A minibinder for an acidic site on a DUF4259 domain

An acidic protein surface poses a problem of exchange: its carboxylates are well solvated, and a partner must repay the water it displaces while also fitting the nonpolar groups among them. The site considered here, on the DUF4259 domain-containing protein of Planctomycetes bacterium Pan216, mixes aspartates and glutamates with aromatic and leucine side chains. The partner is a helical minibinder of 81 residues.

Target sequence: MGTWGVENFENDDALDWVLDLEKAKDESVLVEAFDQFEKGDEEDPAGAGDCALAAAEVVAALKGNPPEDCPEEVSTWIKGRPAPPTAIVEQARRVTQQILEKSETRDLWAESEYFDAWQKTIGDLLQRLE

Starting binder sequence: NSSVPFNREAARRLIDFFKKNGEYFAFYRLLKELLELAERGDDEKVRRRLERAKKNLRELIKESGISEDDELYRLIREFIQ

The structures and the shifts in binding described here are all computed, and none is measured. Each step alters the running best, initially the starting binder, and is compared with it.

Step 1. The change p.Phe27Tyr adds a hydroxyl to a ring in the binder's second helix that has no consistent contact with the target. It is predicted to diminish binding and is dropped. The variant cannot be placed reliably on the target, so the contacts offer no explanation.

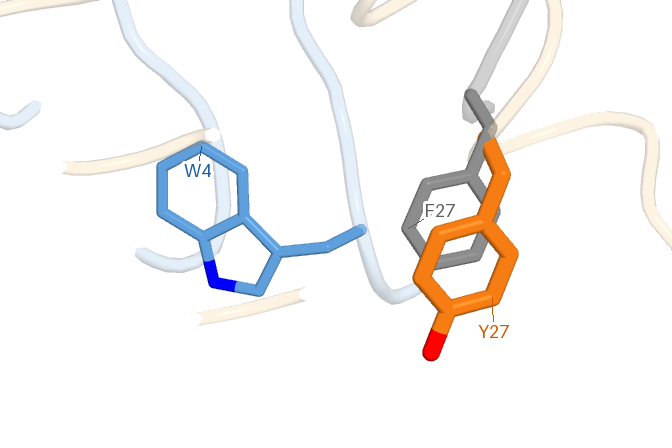
The p.Phe27Tyr change near target Trp4, with the old side chain in gray, the new one in orange and target residues in blue. Each close-up shows one of several predicted models, with close polar atoms joined by dashes; some don't hold up in repeat predictions, and the text doesn't count them.

Step 2. Binder Arg52, in the third helix, forms salt bridges with target Asp12 and Asp16 and rests against Leu15; p.Arg52Asn makes it short and neutral. This is predicted to diminish binding, and arginine stays. No trustworthy complex emerges, but asparagine presumably lacks both the charge and the reach to engage the aspartates.

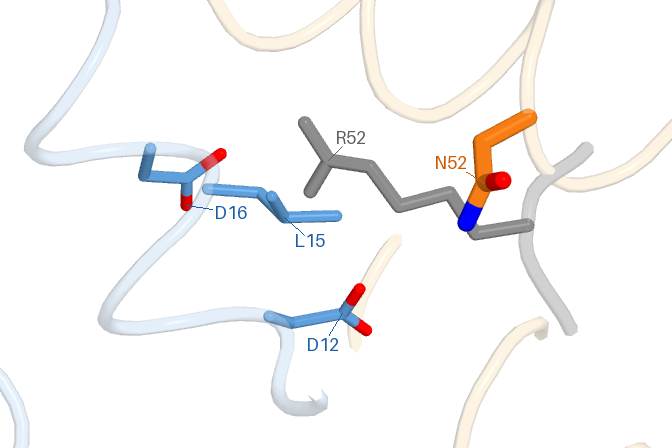
The p.Arg52Asn change with target Asp12, Leu15 and Asp16.

Step 3. With p.Glu33Trp, a large aromatic group replaces a second-helix glutamate that has no regular partner on the target. The change is predicted to diminish binding and is set aside. The variant's placement is uncertain, though an indole may be a poor neighbor for the target's nearby carboxylates.

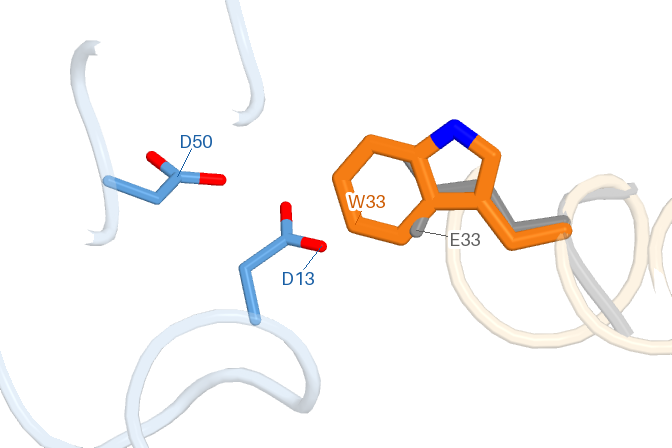
The p.Glu33Trp change, overlaid on the earlier design's pose, with target Asp13 and Asp50.

Step 4. Binder Ala26, early in the second helix, lies against target Trp4 and is exchanged in p.Ala26Pro. The change is predicted to boost binding greatly, and the variant becomes the running best. Pro26 meets target Trp4, Trp109 and Tyr114, and binder Phe25 gains contact with Trp109. Proline is often well tolerated in the first turn of a helix, and its ring probably fills this aromatic corner better than a methyl group can.

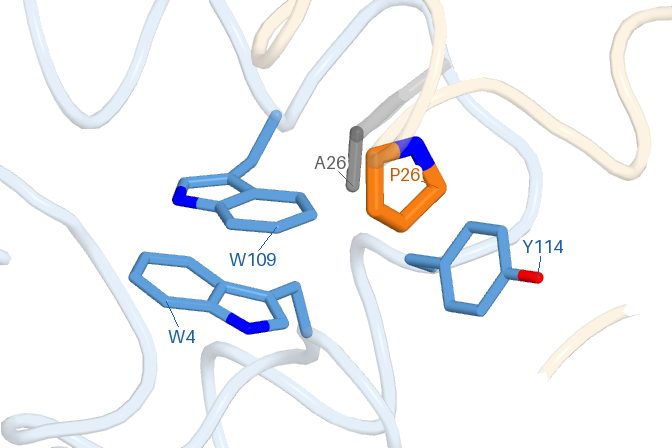
The p.Ala26Pro change with target Trp4, Trp109 and Tyr114.

Step 5. In the running best, binder Glu33 sits near the like charge of target Asp13, and p.Glu33Lys reverses its sign. The reversal is predicted to diminish binding sharply, so glutamate remains. The model finds no dependable arrangement for the pair, and simple charge matching does not account for the result.

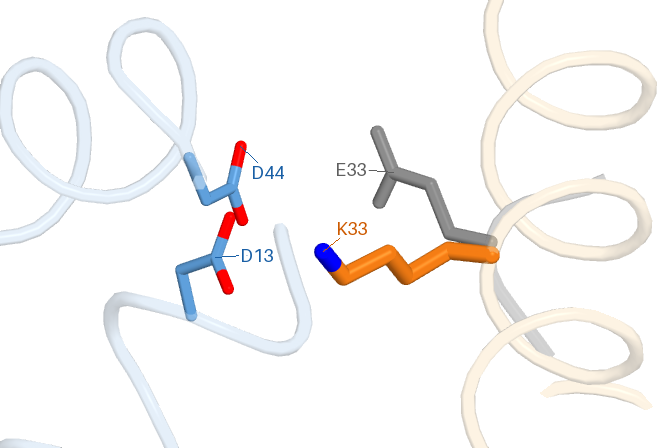
The p.Glu33Lys change, overlaid on the earlier design's pose, with target Asp13 and Asp44.

Step 6. The change p.Arg48Lys keeps a positive charge in the third helix, where arginine pairs with target Asp16 and leans on Leu19. It is predicted to diminish binding greatly and is not kept. With the variant's position unresolved, one can only infer that the longer reach and flat, hydrogen-bonding guanidinium group matter beyond charge alone.

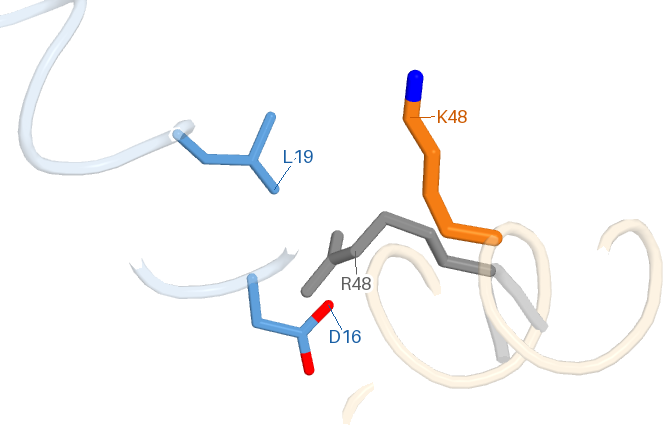
The p.Arg48Lys change with target Asp16 and Leu19.

Step 7. In the binder's fourth helix, p.Ile80Val trims a residue that makes no lasting contact with the target. Predicted binding is essentially unchanged, and the running best keeps isoleucine. Valine also stays clear of the target, which probably explains the indifference.

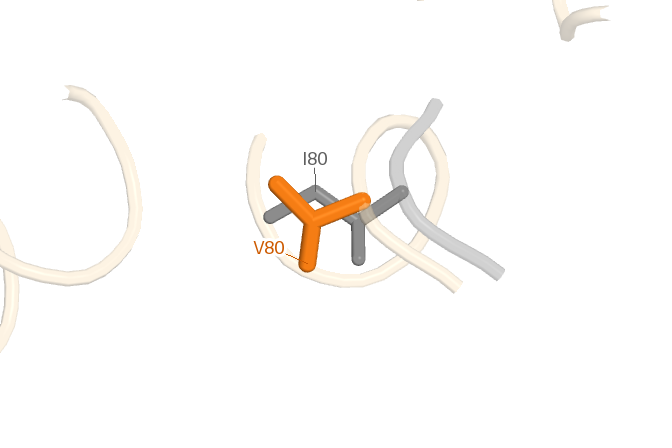
The p.Ile80Val change, with no target residue close enough to draw.

Step 8. The pair p.Phe27Tyr + p.Arg52Ala alters a binder ring that now grazes target Thr3, along with the arginine that engages Asp12, Asp16 and Leu15. Together they are predicted to diminish binding severely, and both are discarded. No reliable complex is obtained. Lost salt bridges are a plausible cause, but the tyrosine was unfavorable alone in step 1, so the blame cannot be divided.

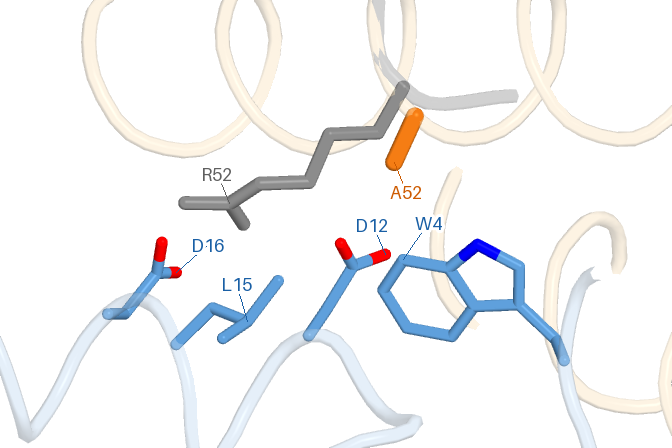
The p.Arg52Ala change, overlaid on the earlier design's pose, with target Trp4, Asp12, Leu15 and Asp16.

Step 9. Binder Glu63, in the third helix, only brushes target Met1 and Gly2 before p.Glu63Ala shortens it. The change is predicted to diminish binding and is left behind. Alanine has no persistent target contact. The glutamate may offer a weak attraction to the target's amino terminus, though such slight contact makes this tentative.

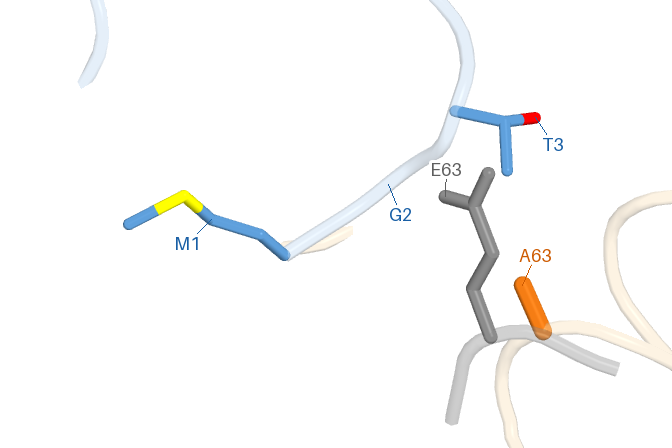
The p.Glu63Ala change with target Met1, Gly2 and Thr3.

Step 10. In p.Arg13Lys + p.Leu50Val, the binder's first and third helices each receive a conservative change at a position with no sustained target contact. The combination is predicted to boost binding, and both enter the running best. Neither new residue engages the target, but binder Arg29 gains contact with target Leu108, while Pro26 loses Trp109. An indirect adjustment of the helices is possible, and neither change can be credited separately.

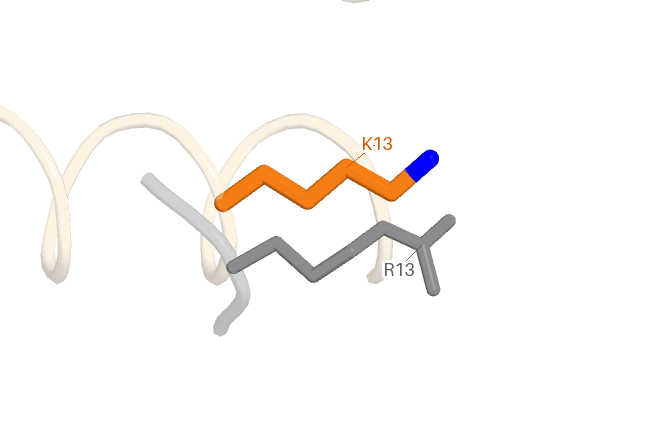
The p.Arg13Lys change, with no target residue close enough to draw.

Step 11. Binder Glu23, in the loop before the second helix, makes a backbone hydrogen bond to target Tyr114; p.Glu23Asn shortens it and removes its charge. This is predicted to diminish binding strongly, and glutamate is retained. Asn23 has backbone hydrogen bonds to both Glu113 and Tyr114, yet binder Pro26 loses target Gly5 and Phe27 loses Trp4. The poorer nonpolar fit may outweigh the added bonding.

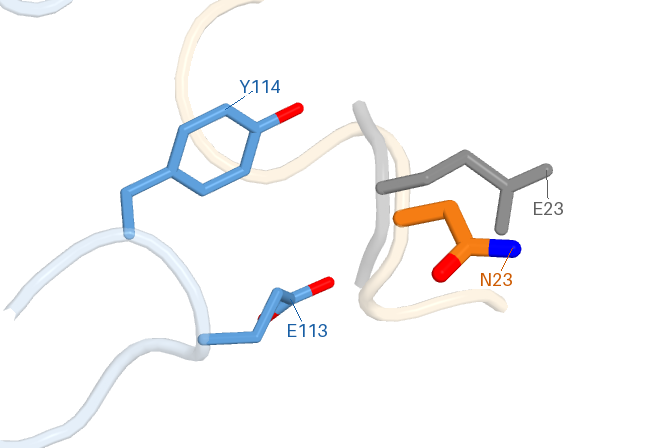
The p.Glu23Asn change with target Glu113 and Tyr114.

Step 12. The change p.Glu33Lys is applied to the present running best, where binder Glu33 still lies close to target Asp13. It is again predicted to diminish binding greatly and is rejected. This time Lys33 forms salt bridges with target Asp13 and Asp44, while binder Phe27 parts from Trp4. Exposed ion pairs often yield little net energy, and these apparently fail to offset a disturbance elsewhere.

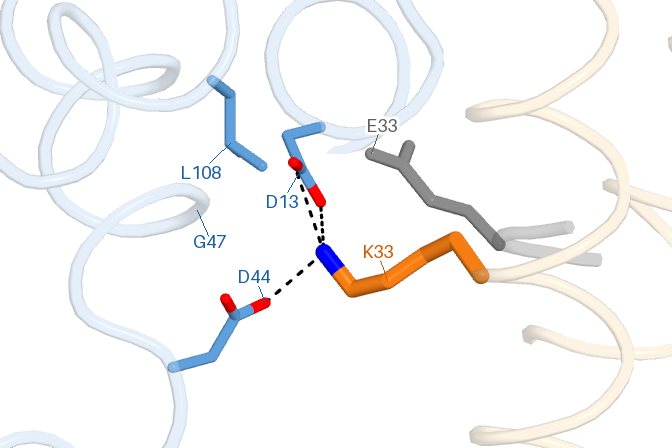
The p.Glu33Lys change with target Asp13, Asp44, Gly47 and Leu108.

Step 13. The loop residue Gly22 of the binder skims target Glu113 and Tyr114, and p.Gly22Lys gives it a long, basic side chain. The change is predicted to diminish binding steeply, so glycine stays. Lysine makes the same faint contacts, with no salt bridge. Binder Pro26 regains target Trp109 and Asn56 hydrogen-bonds to Trp4, but Phe27 loses Trp4 and Arg29 loses Leu108. The loop may need glycine's backbone freedom to seat the following helix.

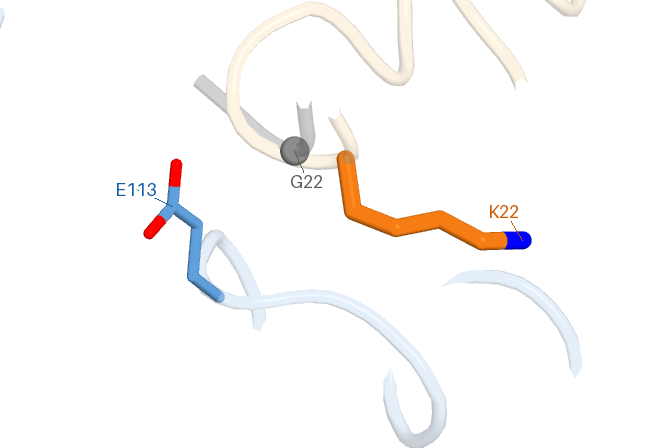
The p.Gly22Lys change with target Glu113.

Step 14. Binder Leu30, in the second helix, rests on target Trp4, and p.Leu30Gln puts a polar amide in its place. This is predicted to boost binding greatly, giving a new running best. Gln30 keeps the Trp4 contact and adds a hydrogen bond to target Asp12. Binder Arg52 also reaches Trp4, while Phe27 moves from Trp4 to Thr3. Glutamine seems suited to this boundary, offering methylene groups to the ring and a donor to the carboxylate.

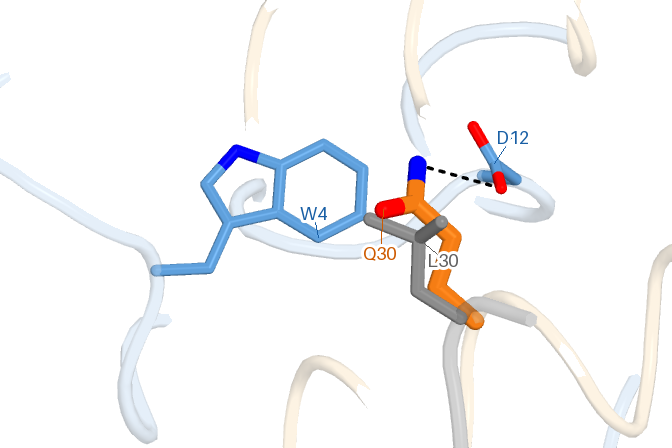
The p.Leu30Gln change with target Trp4 and Asp12.

Step 15. The pair p.Arg49Leu + p.Asn56Lys lies in the binder's third helix, where Arg49 contacts target Asp12 and pairs with Asp13 and Asp16, and Asn56 touches Trp4. It is predicted to diminish binding heavily, and neither change is adopted. Leu49 keeps only the Asp12 contact, while Lys56 spreads across target Gly2, Thr3 and Trp4. Binder Pro26, Phe27 and Gln30 gain contacts, but Arg52 leaves Trp4. The missing salt bridges are a likely cost, although lysine may contribute too.

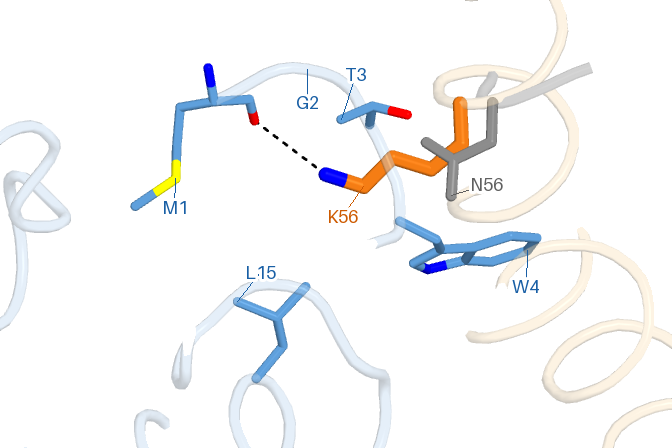
The p.Asn56Lys change with target Met1, Gly2, Thr3, Trp4 and Leu15.

Step 16. On its own, p.Arg49Ser replaces the same binder arginine, with its salt bridges to target Asp13 and Asp16 and its contact with Asp12. The change is predicted to diminish binding and is not carried forward. Serine hydrogen-bonds to Asp12, and the binder shifts: its second helix gains contacts at target Met1 and Thr3, while Glu23 loses target Glu113, Phe25 loses Leu108 and Phe27 loses Thr3. Arg49 therefore appears to help fix the binder's orientation.

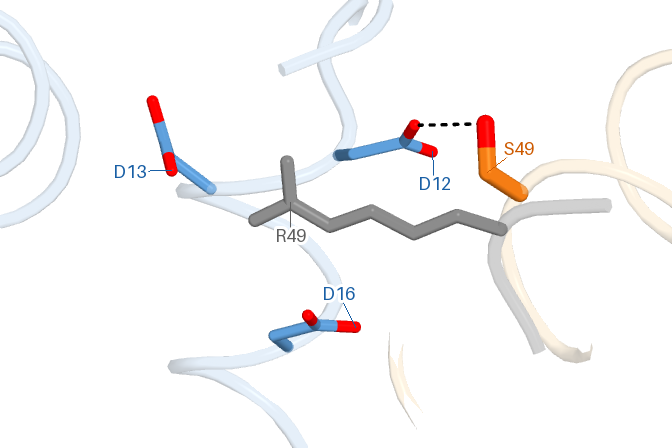
The p.Arg49Ser change with target Asp12, Asp13 and Asp16.

Step 17. The change p.Lys55Arg exchanges basic residues at a third-helix position with no stable target contact. Predicted binding stays about level, and lysine is kept. Arginine finds no regular partner either, so the type of cation seems to matter little here.

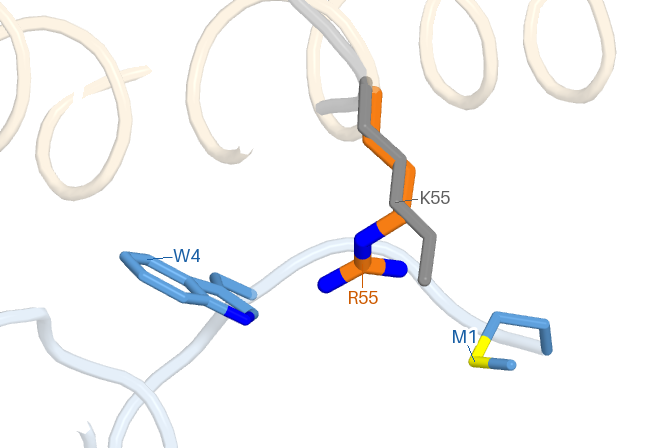
The p.Lys55Arg change with target Met1 and Trp4.

The best design overall comes from step 14 and carries p.Arg13Lys + p.Ala26Pro + p.Leu30Gln + p.Leu50Val. It is predicted to bind far better than the starting binder, and its interface is modelled with confidence.

Final binder sequence: NSSVPFNREAARKLIDFFKKNGEYFPFYRQLKELLELAERGDDEKVRRRVERAKKNLRELIKESGISEDDELYRLIREFIQ

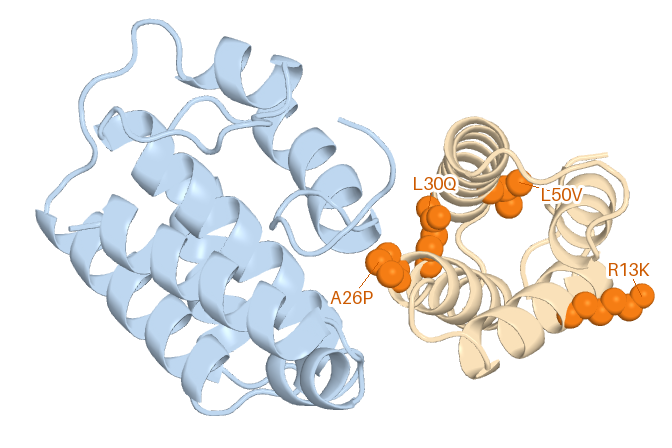
The final complex, with the target in pale blue, the binder in pale orange and the side chains that differ from the start as orange spheres.

For this target, the predictions favor a binder with complementary acid-facing and ring-facing patches. Arginines at binder positions 48, 49 and 52 cover target Asp12, Asp13 and Asp16, as well as the adjoining Leu15 and Leu19, and Arg29 pairs with Asp13 and Asp50. Binder Phe25 and the compact ring of Pro26 share the nonpolar surface of target Trp4, Leu108, Trp109 and Tyr114. Position 30 favors glutamine, which can lie against Trp4 while hydrogen-bonding to Asp12.

The predictions disfavor shortening the third-helix arginines, even to lysine at position 48, and favor leaving binder Gly22, Glu23, Phe27, Glu33 and Glu63 as they are. They also caution against adding positive charge merely because the site is acidic: lysine at position 22 or 33 is computed to weaken binding greatly, at position 33 even when it forms salt bridges.